# Mutating an antibody Fv against a Halocatena DUF192 protein

The target was a DUF192 domain-containing protein from Halocatena, or possibly one domain of it: MRIVHESGQVLARDVEVADRTSIFGQHPSVMGRRSIPEAYALAVRFDDQQPRTVRTPLVFMSLDVCWVCDGIVEAMTTLRPLVGHGSAVADTVLEFPAGTLDDNGVTTDDRIELRTPV

The starting binder was an antibody Fv: VH: QVQLVQSGGEVKKPGASVKVSCKASGYTTTLRIVSWVRQAPGQGLEWMGWINAVYSETKYAQKVQGRVSMTIDTHTSTANMELRSLRSDDTAVYYCAKDNPYPQGGQYHAAISVWGQGTTVTVSS VL: DVVMTQSPLSLPVTLGQPASISCRSSQSLVYDDGTNFLSWFQQRPGQSPRRLIYKASKRQSGVPDRFSGSGSGTDFTLKISRVEAEDVGVYYCMQNYQAPHTFGGGTKVEIK

Predicted complex (target, then binder):
Amino acid sequence: MRIVHESGQVLARDVEVADRTSIFGQHPSVMGRRSIPEAYALAVRFDDQQPRTVRTPLVFMSLDVCWVCDGIVEAMTTLRPLVGHGSAVADTVLEFPAGTLDDNGVTTDDRIELRTPV
Amino acid sequence: QVQLVQSGGEVKKPGASVKVSCKASGYTTTLRIVSWVRQAPGQGLEWMGWINAVYSETKYAQKVQGRVSMTIDTHTSTANMELRSLRSDDTAVYYCAKDNPYPQGGQYHAAISVWGQGTTVTVSS
Amino acid sequence: DVVMTQSPLSLPVTLGQPASISCRSSQSLVYDDGTNFLSWFQQRPGQSPRRLIYKASKRQSGVPDRFSGSGSGTDFTLKISRVEAEDVGVYYCMQNYQAPHTFGGGTKVEIK
């Protein structure tokens, strides 16, 4: 699975999909780590569009976070290690290594697609 | 791309009301936070207020406080601004603008990202 | 209210030359996380404004890289590295640090 921006740029090639955050506003897959690979993303998918809070407990690196509604970037930010928090309405929350969004020219209201390999 | 399409221009008499609509189209997103900004002829931009439908909150500029109402119908992605008790100095182009939330900040840190085409309101006797 | 002061009010420039626009706020626009809540908008003649820069230095998608924003706290600058004919218009800074959001008075960029 890949995450692709409307420009055609691939934001991530190693996508882990989850259906909820589980520990203090974060998914365990990014906890306890000091880094995540450049091609990695965590995609947390929900059945509805509601405010989704992301926190960084036991996350020892900065994370780029993208709140997505119907494939459109609603909000985005970079969260600090350990004490980061952010909230916006989303049906999907994407978490990337810090710098991913800026390096690929991603901004709010851009389209992003989760693309399954054929 | 997100586009904001506003209702047509209007000519009003002093004391009347005007309602300006603003609809998201193209790549349609749900309108959640909308700012209204006006520009009198030959003048700069003046922020009128803002509505945040996520938290059911409004903020109005002091100059229009008590005369303005802002609503968002999230189902139709349509924002409306009504300005009552019109005066000649309300003559301006009225813009709606989609705000993007700042996830780490308060409601007032939303930033204007996309503007409508503008609606000319002329108030004359 | 936060007062936003732009200079110059009028900026005649030669094509291909750089241009610089200053914006000053009456109070700091820096949030607890170091973010500066300042945006730059361009209004071409007869058009609605469009966003060029947000968070003082972040370029909006689709904005040419000849536009750059800098500054922190109370002093901010918009630069155009090489002015093109399409850059004619009025440029506004805006603070979104607190309500009411306030704009600078504008800077009219003209080709001389």

In the starting model, heavy CDR-H3 lay across target strands bearing Trp67, Ala75, Thr77 and Ser87 and reached Thr108 and Asp109. CDR-H1 and light CDR-L2 flanked it. All structures and binding outcomes here were computed rather than measured.

Residues are numbered sequentially along each chain, not by an antibody convention. Each design was compared with the parent sequence, the best found up to that point.

## Heavy Asp99Val

Heavy Asp99, in CDR-H3, had no steady target contact. The Asp99Val mutant was predicted to bind more avidly than the parent sequence, and the mutation was kept. Valine made no steady contact either, so any explanation is indirect: removing a negative charge may have suited this acidic site.

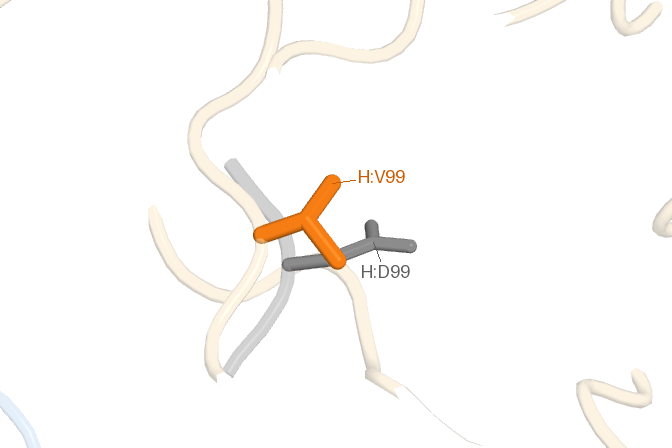
Heavy Asp99Val, with the old side chain gray and the new one orange; target residues, blue in close-ups, are too distant to appear. Here and below, any dashes link polar atoms that lie close in one sampled model; the description keeps to bonds found in a majority of the models.

## Heavy Thr28Gln

Heavy Thr28, in CDR-H1, grazed target Ile72. With Thr28Gln, predicted affinity stayed about where it was. Glutamine packed against target Asp70 and heavy Tyr27 against Ile72, apparently adding too little to matter.

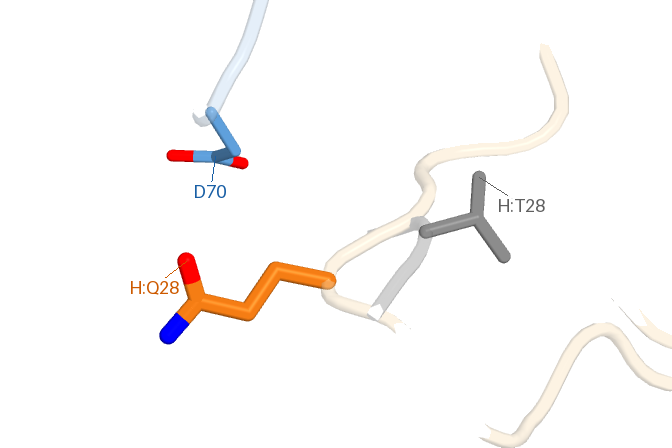
Heavy Thr28Gln near target Asp70, with the old binder laid onto the new pose.

## Heavy Tyr27Leu

Heavy Tyr27, in CDR-H1, lightly touched target Ile72 and Arg111. Grafting Tyr27Leu onto the parent sequence left its modelled grip essentially unchanged. Leucine made no steady contact, while heavy Thr28 packed against target Asp70 and hydrogen-bonded to its backbone. The ring seemed dispensable here.

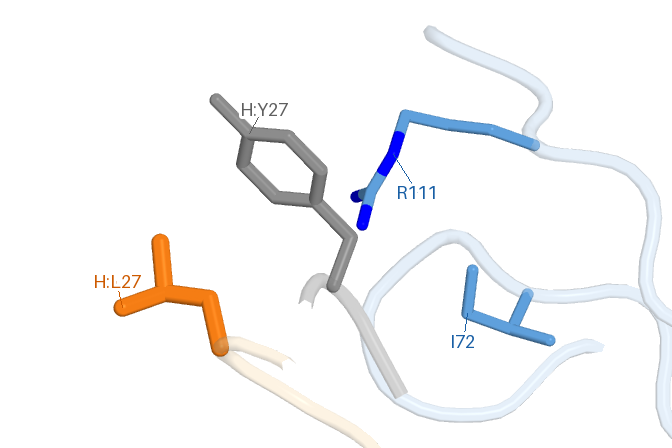
Heavy Tyr27Leu with target Ile72 and Arg111.

## Heavy Asn100Lys

Heavy Asn100, in CDR-H3, hydrogen-bonded to target Thr108 and Asp109 and packed against Thr108. When Asn100Lys was made, predicted binding roughly stayed put. Lysine still engaged Thr108 and formed a salt bridge with Asp109, and heavy Thr29 bonded to target Glu74. Light Lys58, however, lost its bridge to target Asp102, perhaps cancelling these gains.

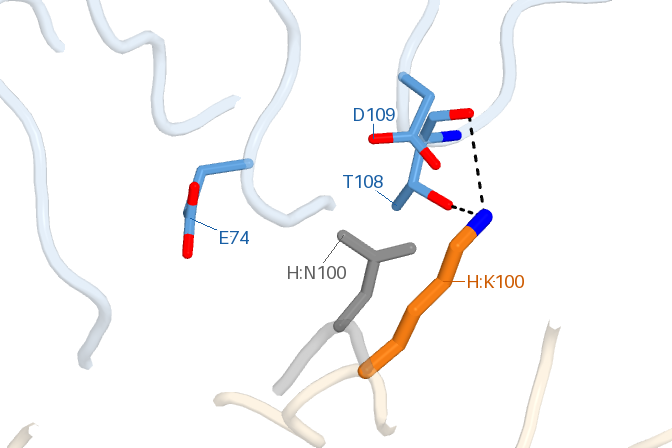
Heavy Asn100Lys with target Glu74, Thr108 and Asp109.

## Heavy Pro103Glu

Heavy Pro103, in CDR-H3, nestled against target Trp67, Ala75, Thr77 and Gly86 and made a backbone hydrogen bond with Ser87. The Pro103Glu mutant was expected to bind far less avidly than the parent sequence. Only the backbone bond survived at this position, and heavy Gln104 lost hold of Thr77. A flexible, charged side chain probably could not replace the compact nonpolar ring.

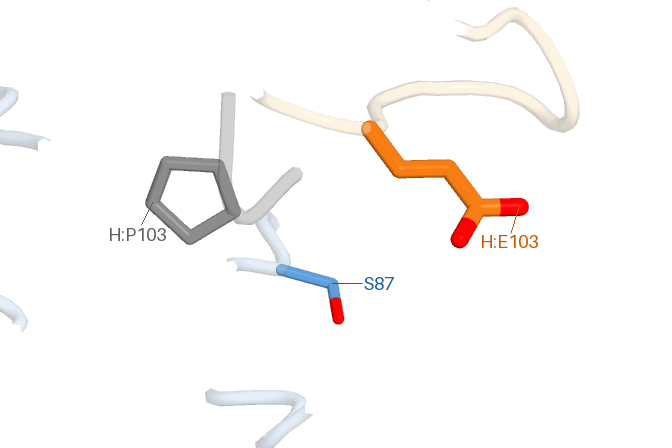
Heavy Pro103Glu near target Ser87, with the old binder laid onto the new pose.

## Heavy Pro101Leu

Heavy Pro101, in CDR-H3, rested against target Glu74. With Pro101Leu, predicted affinity fell. Leucine only brushed target Glu74, Ala75 and Met76, and the loop's backbone bonding shifted from Ser87 to Thr77 and His85. Proline restricts backbone rotation and may have held the loop in register.

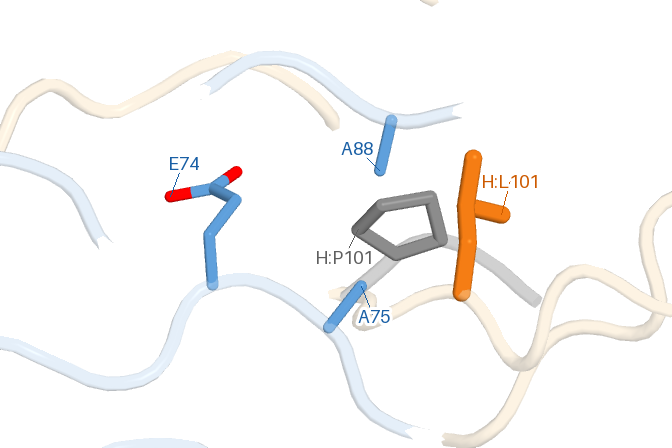
Heavy Pro101Leu with target Glu74, Ala75 and Ala88.

## Heavy Lys98Ser

Heavy Lys98, at the base of CDR-H3, formed a salt bridge with target Asp109. Grafting on Lys98Ser greatly loosened the predicted grip. No reliable pose emerged, so new contacts could not be read, but serine has neither the charge nor the reach for that bridge.

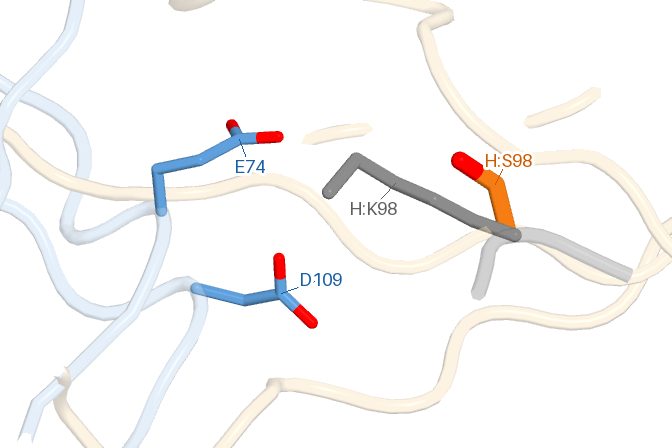
Heavy Lys98Ser laid onto the earlier design's pose, with target Glu74 and Asp109.

## Heavy Thr30Ser

Heavy Thr30, in CDR-H1, skimmed target Gln49. When Thr30Ser was made, computed binding held about steady. Serine skimmed Gln49 too, and heavy Asn100 gained a bond to the target Glu74 backbone. The missing methyl group had apparently contributed little.

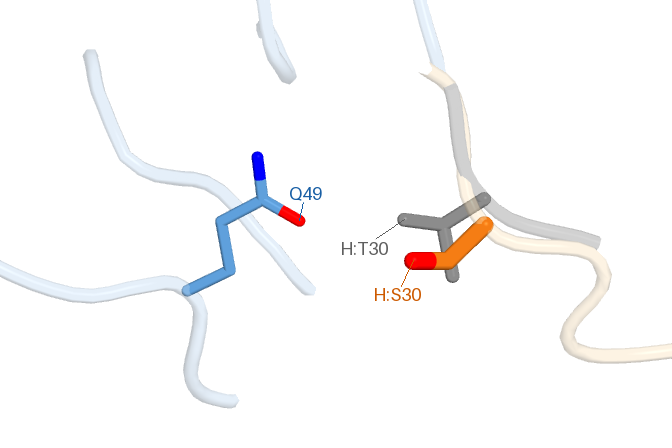
Heavy Thr30Ser beside target Gln49.

## Heavy Gln104Thr

Heavy Gln104, in CDR-H3, hydrogen-bonded to target Thr77 and packed against it and Leu79. The Gln104Thr mutant was predicted to bind much as the parent sequence did. Threonine made only glancing contacts, while heavy Lys98 replaced heavy Arg32 in pairing with target Glu74, and light Gln60 bonded to the target Thr108 backbone. Glutamine's contacts were apparently minor or compensated.

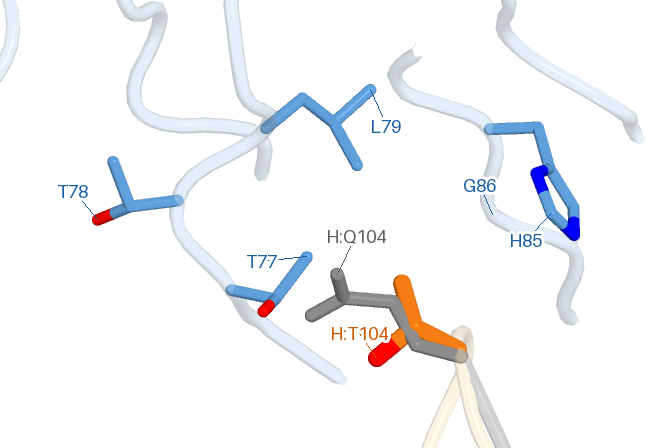
Heavy Gln104Thr with target Thr77, Leu79, His85 and Gly86.

## Light Arg59His

Light Arg59, in CDR-L2, had only marginal contact with target Thr107. With Arg59His, predicted affinity hardly moved. Histidine was equally peripheral, which probably explained the tolerance.

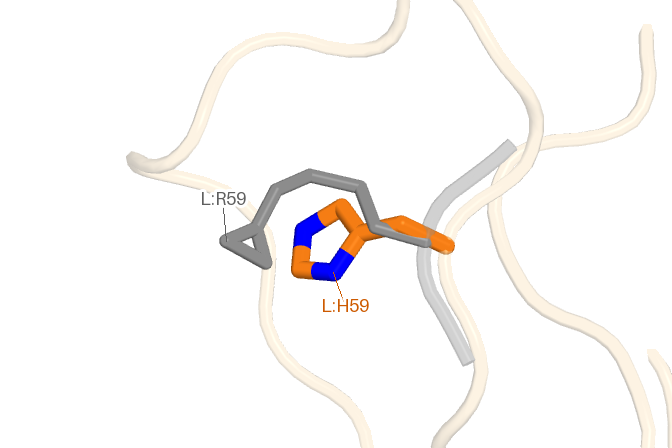
Light Arg59His, with no target residue close enough to be drawn.

## Heavy Arg32Phe

Heavy Arg32, in CDR-H1, hydrogen-bonded to target Gln49, formed a salt bridge with Glu74 and packed against Val89. Grafting on Arg32Phe improved the modelled grip, and the mutation joined Asp99Val in the parent sequence.

Phenylalanine packed against target Gln49, Cys69 and Val89. Heavy Lys98 took over Glu74, heavy Asn100 bonded to that residue's backbone, and light Lys58 bonded to the target Val106 backbone. The same handover of Glu74 had brought no gain with Gln104Thr, suggesting that the ring's fit against a largely nonpolar patch mattered more.

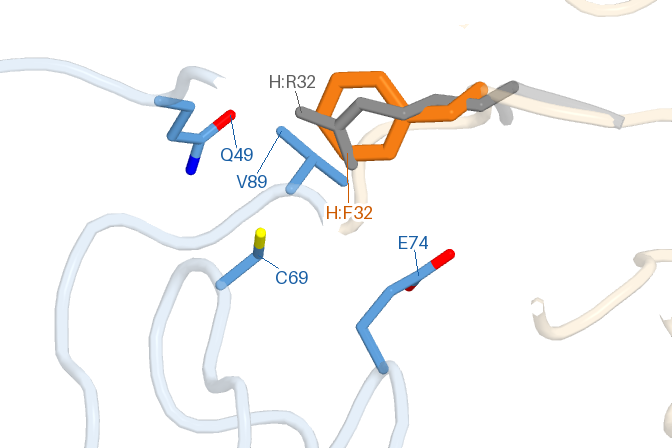
Heavy Arg32Phe with target Gln49, Cys69, Glu74 and Val89.

## Heavy Ser113Asn

Heavy Ser113, in CDR-H3, hydrogen-bonded to target Asp109. When Ser113Asn was made, predicted binding went up, and this mutation was also carried forward. Asparagine kept that bond and added one to the target Thr108 backbone. Its longer amide side chain probably helped by reaching both partners.

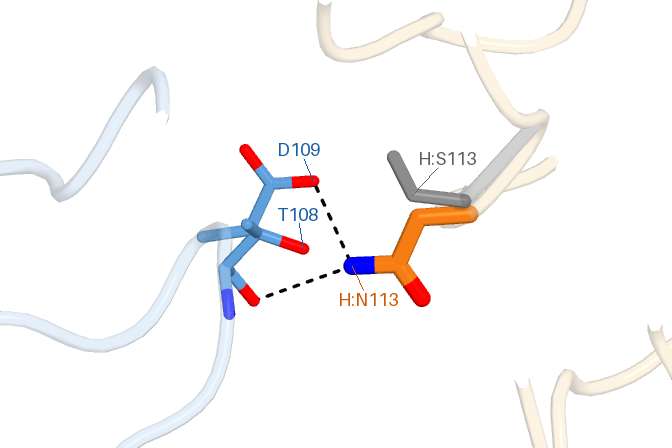
Heavy Ser113Asn with target Thr108 and Asp109.

## Heavy Pro103Tyr

Heavy Pro103 still sat against target Trp67, Ala75, Thr77 and Gly86. The Pro103Tyr mutant was predicted to bind far less avidly than the parent sequence. Tyrosine, like glutamate, retained only the backbone bond to Ser87. Heavy Gln104 and Gly105 engaged target His85, while heavy Asn100 and Pro101 lost contacts with Glu74. Both substitutions suggested a need for proline's small, rigid shape.

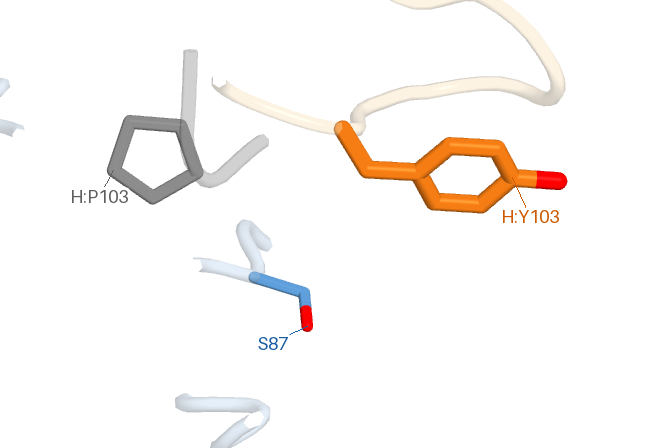
Heavy Pro103Tyr near target Ser87, with the old binder laid onto the new pose.

## Heavy Thr29Asp

Heavy Thr29, in CDR-H1, made slight contact with target Ile72. With Thr29Asp, predicted affinity fell sharply. The model gave no dependable pose, so repulsion from nearby target Asp70 was only a plausible explanation.

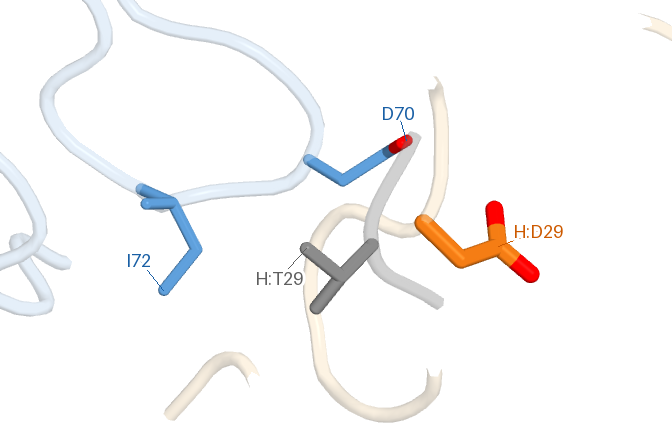
Heavy Thr29Asp laid onto the earlier design's pose, with target Asp70 and Ile72.

## Heavy Tyr27Trp

Heavy Tyr27 now packed against target Arg111. Grafting on Tyr27Trp loosened the predicted grip. Tryptophan packed against target Ile72 and Arg111 and bonded to the Asp70 backbone, but heavy Phe32, Pro101 and Pro103 lost contacts with target Gln49, Glu74 and Ser87, respectively. Since leucine had been tolerated, the extra bulk may have displaced more valuable interactions.

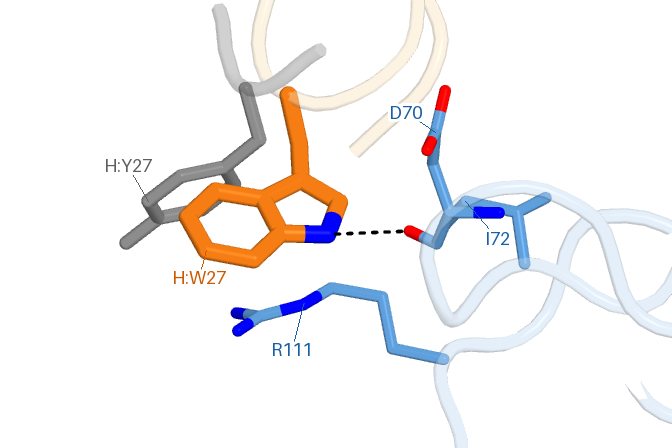
Heavy Tyr27Trp with target Asp70, Ile72 and Arg111.

## Heavy Thr29Lys

Heavy Thr29 again lay just within reach of target Ile72. When Thr29Lys was made, predicted binding stayed about level. The lysine backbone hydrogen-bonded to target Asp70, without a salt bridge, and heavy Thr30 packed against target Cys69. Tolerance of this larger residue suggested that charge, rather than size, had been aspartate's problem.

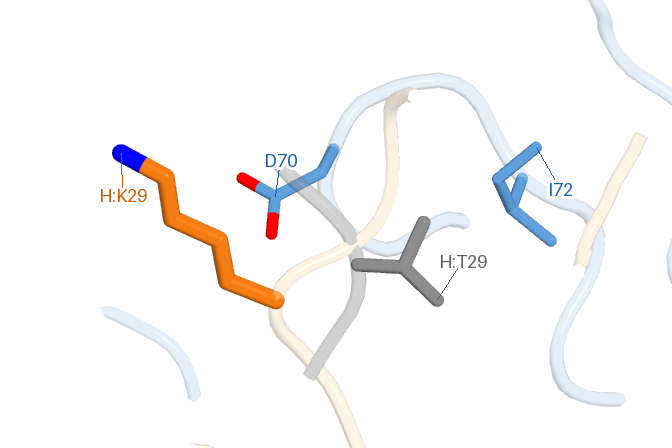
Heavy Thr29Lys with target Asp70 and Ile72.

## The resulting design

The best design combined heavy Arg32Phe, Asp99Val and Ser113Asn: VH: QVQLVQSGGEVKKPGASVKVSCKASGYTTTLFIVSWVRQAPGQGLEWMGWINAVYSETKYAQKVQGRVSMTIDTHTSTANMELRSLRSDDTAVYYCAKVNPYPQGGQYHAAINVWGQGTTVTVSS VL: DVVMTQSPLSLPVTLGQPASISCRSSQSLVYDDGTNFLSWFQQRPGQSPRRLIYKASKRQSGVPDRFSGSGSGTDFTLKISRVEAEDVGVYYCMQNYQAPHTFGGGTKVEIK

It was predicted to bind far better than the starting Fv, with a confidently modelled interface.

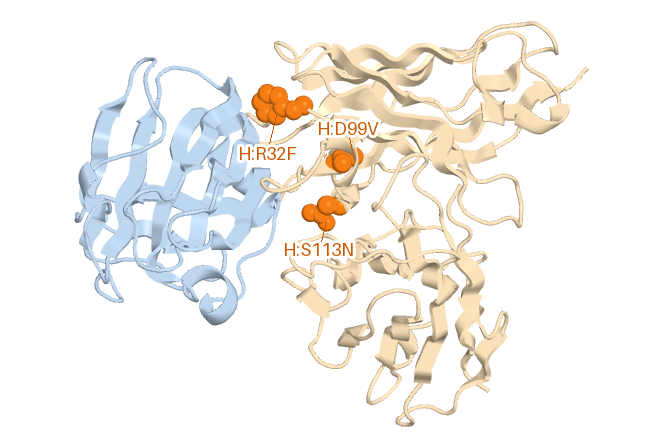
The final complex, with the target pale blue, the binder pale orange and the mutated side chains as orange spheres.

## What the target wants from a binder

The predictions favored an interface built around heavy CDR-H3: proline at 103 against target Trp67, Ala75, Thr77 and Gly86, proline at 101 beside Glu74, and lysine at 98 bridging Glu74 and Asp109. They preferred valine to aspartate at heavy 99, an amide at heavy 113 for target Thr108 and Asp109, and an aromatic ring at heavy 32 against target Cys69 and Val89. Light CDR-L2 added contacts around target Asp102 and Thr107, although those were scarcely tested.

Heavy positions 28, 30, 100 and 104 and light 59 tolerated the substitutions tried. The predictions argued against replacing either proline, giving up heavy Lys98, placing an acid at heavy 29 or enlarging heavy 27 to tryptophan. Added contacts did not ensure better predicted binding, particularly when CDR-H3 lost its fit.